The target was human carboxypeptidase Z (CPZ): NPAGECHRPPAADSATCVDLQLRTCSDAAYNHTTFPNLLQHRSWEVVEASSEYILLSVLHQLLEGQCNPDLRLLGCAVLAPRCEGGWVRRPCRHICEGLREVCQPAFDAIDMAWPYFLDCHRYFTREDEGCYDP

The starting nanobody was: QVQLQESGGGLVQPGGSLRLSCAASGFTFDSYGMSWVRQAPGEGREWVSSINPSGGTTEYADSVKGRFTIARDNVKNTLYLLMDSLKSDDTAVYYCAKPYSGKEYWAFDYWGQGTQVTVSS

Co-folded model of the target and the binder:
Amino acid sequence: NPAGECHRPPAADSATCVDLQLRTCSDAAYNHTTFPNLLQHRSWEVVEASSEYILLSVLHQLLEGQCNPDLRLLGCAVLAPRCEGGWVRRPCRHICEGLREVCQPAFDAIDMAWPYFLDCHRYFTREDEGCYDP
Amino acid sequence: QVQLQESGGGLVQPGGSLRLSCAASGFTFDSYGMSWVRQAPGEGREWVSSINPSGGTTEYADSVKGRFTIARDNVKNTLYLLMDSLKSDDTAVYYCAKPYSGKEYWAFDYWGQGTQVTVSS
């Protein structure tokens, strides 16, 4: 691991794993996450005051139950990424892409864009790079 | 520049009512949808209600439907939240929030300082 070199995925960097403490994400399949998260939030206080968290917490109601909990858990993987053995694991891109395809009509029905913080290419990685299924 | 100032909070008994106000300045108020968001101690912020720029379309969280009414006065540049049938679960700091653009209702770029609502016997 070359010191100071820019790394494409956070999974190449060591991380300190902390307890996952978001109530919205209590049913995630993992118990540990790290800071900064994939959006560069540095504490639970910052996460819980963010527009991303607020939107994620209300999507179930806005979409009349469609796409959830899968969509909520996808967002949890961005706000509270899985941290395992001192390394950050990124969620799988194909899961994001598949969900976007299925869910886009529900977003269109309420004239709402796909959330910017769920960009499948920016925050999600390919299966051959060791991603996990949120 | 952009300023949002909430007022009207206070201590009230369960079943009581309050009216919150948010005075807005520094932007074209009637071009933006506006929202109320609340935060109870030790919890994350929770969306409460939103209203479109003209005031013709409103949305409410399930937890407050039928009890709260959002309204706006585009002449006075003021957002309101009328709260009835208050419960202890409504205890929180209430914030008004301005979105970044009129098209992105959930990307808030400015918040007020908040007003405390406490519901207890």

All structures and binding outcomes here were predicted, and none rests on an experimental measurement.

The first candidate carried Y105M (numbered sequentially along the chain) in the binder's CDR3 loop, where Tyr105 had no stable contact with CPZ. It scored level with the start, which remained the incumbent. Met105 found no steady partner either, which probably explains the tie despite some shifts in framework contacts.

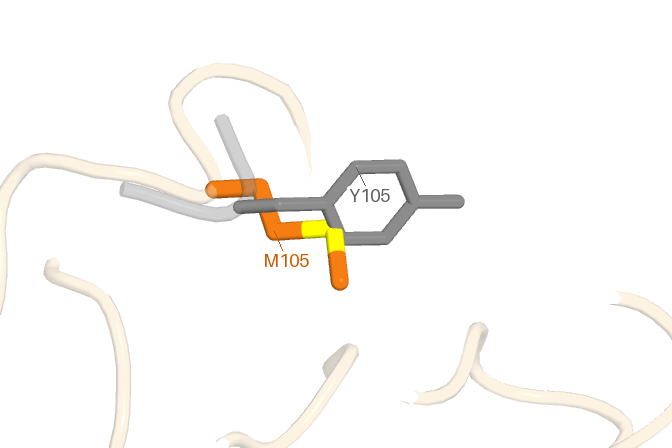
Y105M is shown with the old side chain gray and the new one orange; target residues, blue in other close-ups, are too distant to appear. Only one of the repeated predictions is pictured each time, with dashes for its possible hydrogen bonds; only those that persist from model to model count as bonds in the text.

The replacement W106V altered the neighboring CDR3 tryptophan, which lay against CPZ's Leu55, Leu62 and Met112. This candidate came out far behind in the prediction. It could not be placed reliably on the target, suggesting that valine, although hydrophobic, was too small to cover that patch.

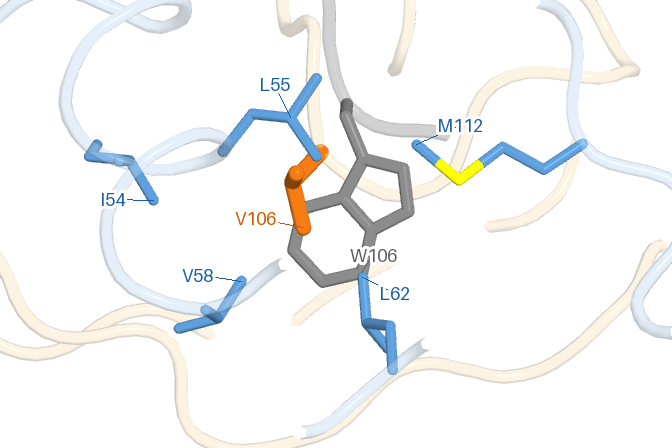
W106V is shown with target residues Ile54, Leu55, Val58, Leu62 and Met112.

W106Q exchanged the same tryptophan, with its leucine and methionine partners, for glutamine. It was predicted to diminish binding greatly. No dependable binding mode emerged, plausibly because a polar amide is a poor substitute for a broad ring among nonpolar side chains.

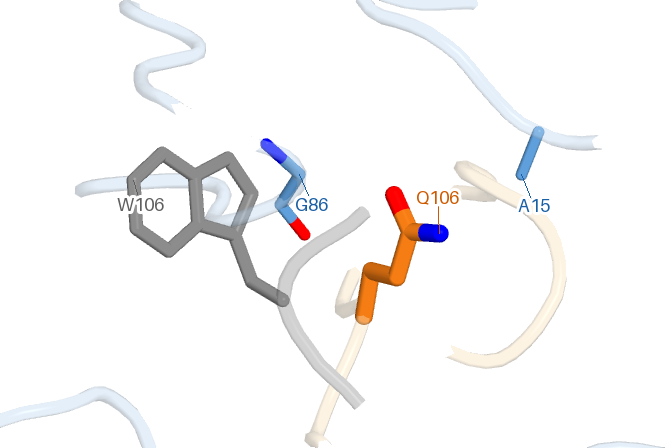
W106Q is shown with target Ala15 and Gly86, the old binder overlaid on the new pose.

Next, Y105W put tryptophan in place of the binder's unengaged Tyr105. The replacement was expected to enhance affinity, and this candidate became the incumbent. Trp105 rested against target Val58, Leu62 and Met112, so the larger ring apparently reached a hydrophobic surface that neither tyrosine nor methionine had held.

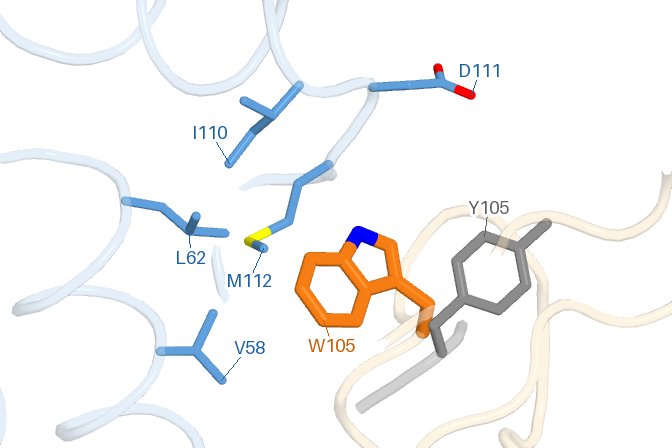
Y105W is shown with target Val58, Leu62, Ile110, Asp111 and Met112.

W105F, W106R, A107Y and F108Y were then applied together. In the incumbent, Trp105 held its hydrophobic patch, while Trp106 contacted target Ser51, Leu55, Met112, Pro115, Tyr116 and Phe117. Ala107 grazed target Ser51 and Tyr116, and Phe108 leaned on target Ile54 while its backbone hydrogen-bonded to Ser51. The candidate scored far below the incumbent and had no trustworthy pose. Placing charged arginine in Trp106's largely nonpolar site was a likely cause, though no replacement was isolated.

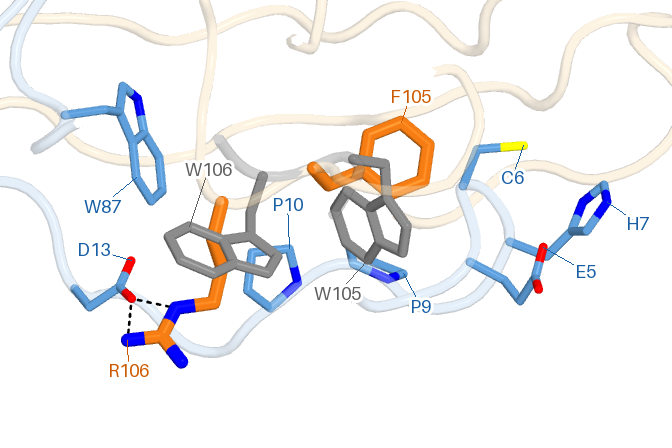
W106R and W105F are shown with target Glu5, Cys6, His7 and Trp87, the old binder overlaid on the new pose.

Another candidate combined E104Y, A107S and F108Q. The binder's Glu104 had only brushed target Ala113 and Tyr116, Ala107 had been similarly peripheral, and Phe108 had covered target Ile54. A large reduction in affinity was predicted. The binder's placement became uncertain even with both CDR3 tryptophans intact, perhaps because the ring at 108 was lost, although the other replacements may have contributed.

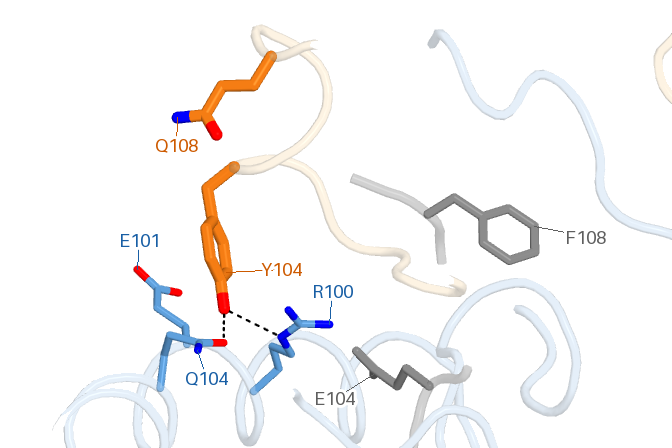
E104Y and F108Q are shown with target Arg100, Glu101 and Gln104, the old binder overlaid on the new pose.

K103L, W105Y, W106T and F108S came next. The binder's Lys103 had formed a salt bridge with target Asp111 and a backbone-to-backbone hydrogen bond with Ala113, while the three aromatic residues had covered hydrophobic surface including target Ile54, Leu55 and Leu62. This set fell far behind in the prediction, with no convincing docked arrangement. Removing both a charge pair and so much aromatic surface probably left CDR3 little to hold on with.

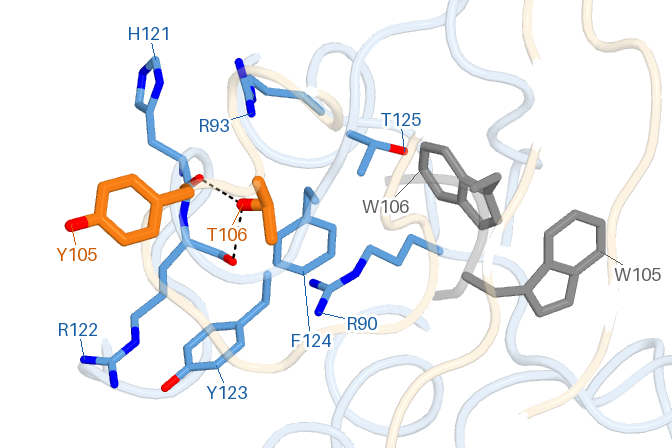
W106T and W105Y are shown with target Arg90, Arg93 and His121 through Thr125, the old binder overlaid on the new pose.

The following candidate paired T57R and E59W in CDR2 with E104Y and F108W in CDR3. Thr57 had lacked a steady partner, Glu59 had lain against target Leu62, Glu104 had skimmed Ala113 and Tyr116, and Phe108 had engaged Ser51 and Ile54. The candidate scored above the incumbent, and all four replacements were carried forward. Arg57 hydrogen-bonded to the backbone of target Ala109, Trp59 met Leu62 and Ile110, Tyr104 settled onto Ala113 and Tyr116, and Trp108 kept phenylalanine's contacts. The larger side chains seemed to extend the interface collectively, outweighing lost contacts with target Val58 and Gln61.

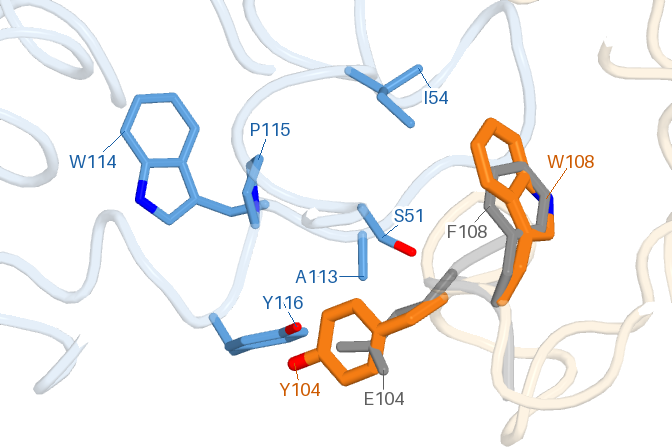
F108W and E104Y are shown with target Ser51, Ile54 and Ala113 through Tyr116.

R57T, W59I, Y104E and W108F revisited those positions, whose target partners included Ala109, Ile110, Tyr116 and Ile54, respectively. The combination was predicted to diminish binding sharply. Thr57 made no lasting contact, Ile59 reached target Leu62 but not Ile110, Glu104 touched the target only lightly, and Phe108 retained just its backbone hydrogen bond. This supported the value of the larger residues as a group without showing which mattered most.

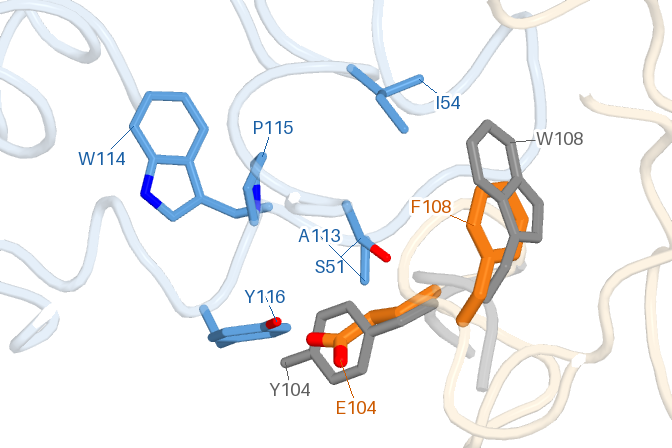
Y104E and W108F are shown with target Ser51, Ile54 and Ala113 through Tyr116.

W108H changed only the binder's Trp108, which had bonded to target Ser51 and rested on Ile54. It came out behind in the prediction. His108 preserved the backbone hydrogen bond but lost Ile54, suggesting that a smaller, more polar ring was less suited to covering that aliphatic side chain.

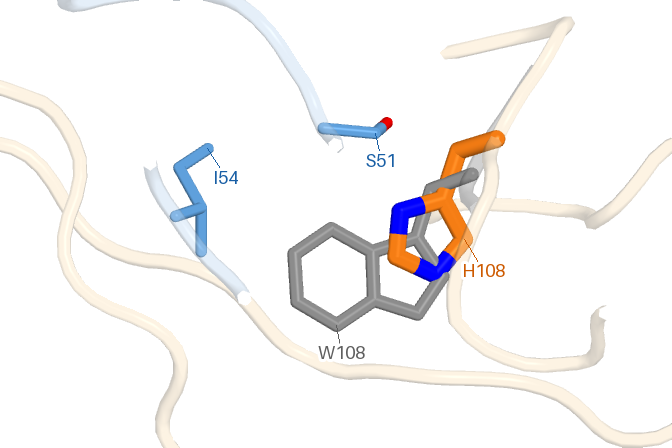
W108H is shown with target Ser51 and Ile54.

A107P replaced the CDR3 alanine that sat in glancing contact with target Ser51 and Tyr116. It was predicted to boost binding greatly and gave the new incumbent. Pro107 pressed against target Tyr116. Elsewhere, the binder's Tyr104 gained target Asp111 and Met112, while Trp59 traded Leu62 for Asp111. Proline often sits well against aromatic rings, and its restricted backbone may also have steadied the loop between Trp106 and Trp108.

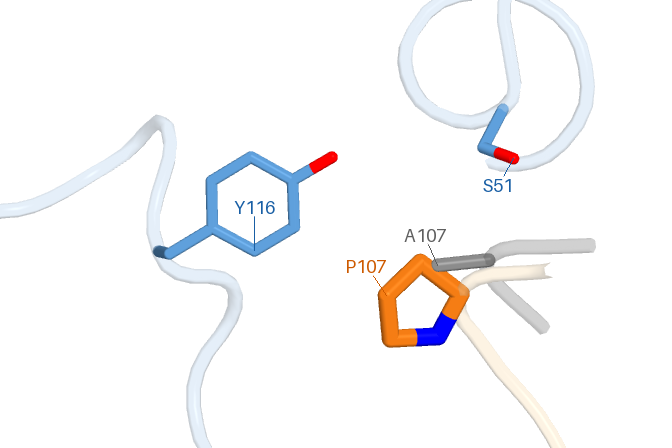
A107P is shown with target Ser51 and Tyr116.

R57H, W105R and W106V were tried on this background. Arg57 had by then added a salt bridge to target Asp111, Trp105 contacted Leu62, Met112 and the Ile110 backbone, and Trp106 filled its broad site while hydrogen-bonding to the Ser51 backbone. The candidate scored far below the incumbent, and its position on CPZ was unresolved. W106V alone had done similar damage earlier, so it may have sufficed here.

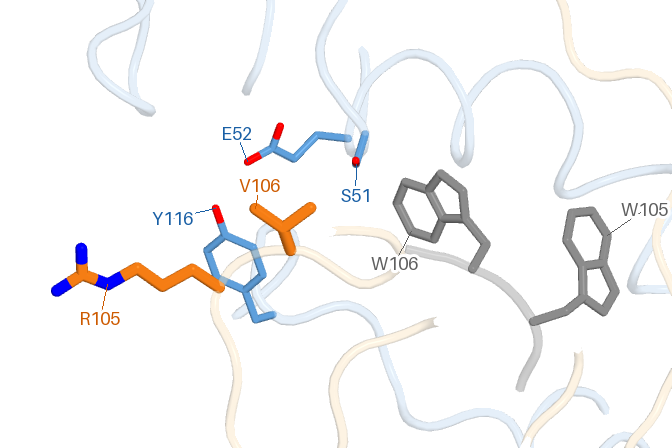
W106V and W105R are shown with target Ser51, Glu52 and Tyr116, the old binder overlaid on the new pose.

With W108T, threonine took the place of a tryptophan lying across target Ser51 and Ile54. This was expected to reduce affinity substantially. Thr108 merely grazed target Ser51 and Tyr116, framework Arg45 lost target Glu48 and Ile54, and framework Trp47 lost target Val58. The bulky ring may therefore have helped seat the framework as well.

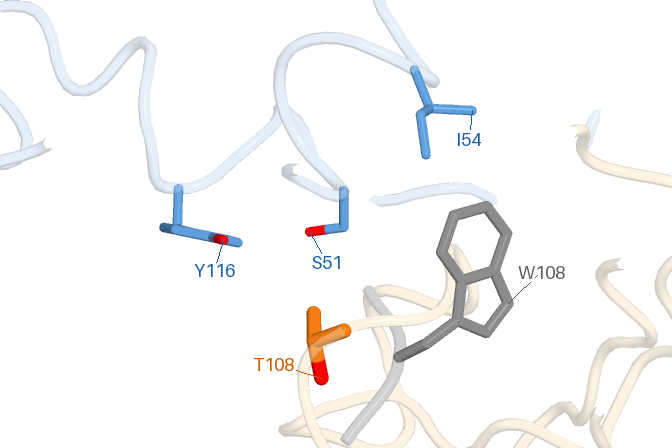
W108T is shown with target Ser51, Ile54 and Tyr116.

W106Y and W108Y swapped in tyrosine for two tryptophans that both hydrogen-bonded to target Ser51 and together covered Ile54, Leu55, Met112 and Pro115 through Phe117. The pair finished far behind in the prediction. Tyr106 kept only target Leu55, Met112 and Pro115, Tyr108 kept only Ser51, and the hydrogen bonds disappeared. Framework Trp111 also lost target Ile54. Aromatic character alone seemed insufficient, although the two effects could not be separated.

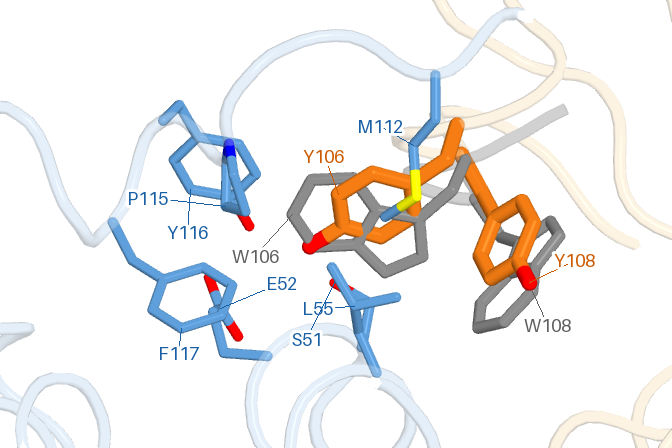
W106Y and W108Y are shown with target Ser51, Glu52, Leu55, Met112 and Pro115 through Phe117.

The best design overall carried T57R, E59W, E104Y, Y105W, A107P and F108W, and came out far ahead of the start in the prediction.

Its sequence was: QVQLQESGGGLVQPGGSLRLSCAASGFTFDSYGMSWVRQAPGEGREWVSSINPSGGRTWYADSVKGRFTIARDNVKNTLYLLMDSLKSDDTAVYYCAKPYSGKYWWPWDYWGQGTQVTVSS

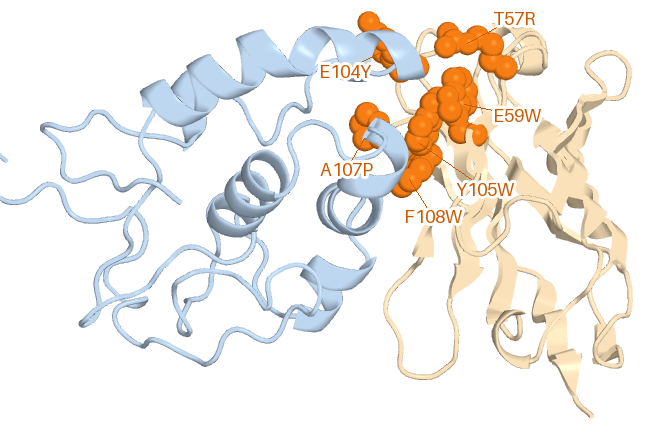
The final complex is shown with the target pale blue, the binder pale orange and side chains that differ from the start as orange spheres.

Taken together, the predictions favored a binder that spread large rings over CPZ's helical Ile54, Leu55 and Leu62 and its loop around Met112 and Tyr116. CDR3 carried that interface, with tryptophan preferred at 105 and 106, proline at 107 and a large hydrophobic ring at 108 whose backbone could bond to target Ser51. The binder's Arg57, Trp59 and Tyr104 were favored as part of a group, offering a positive charge and aromatic surface around target Asp111. Framework Arg45, Trp47, Asp62 and Trp111 supplied further modelled contacts but were never varied. The predictions disfavored small or polar side chains at 106 and 108, and even tyrosine at both together.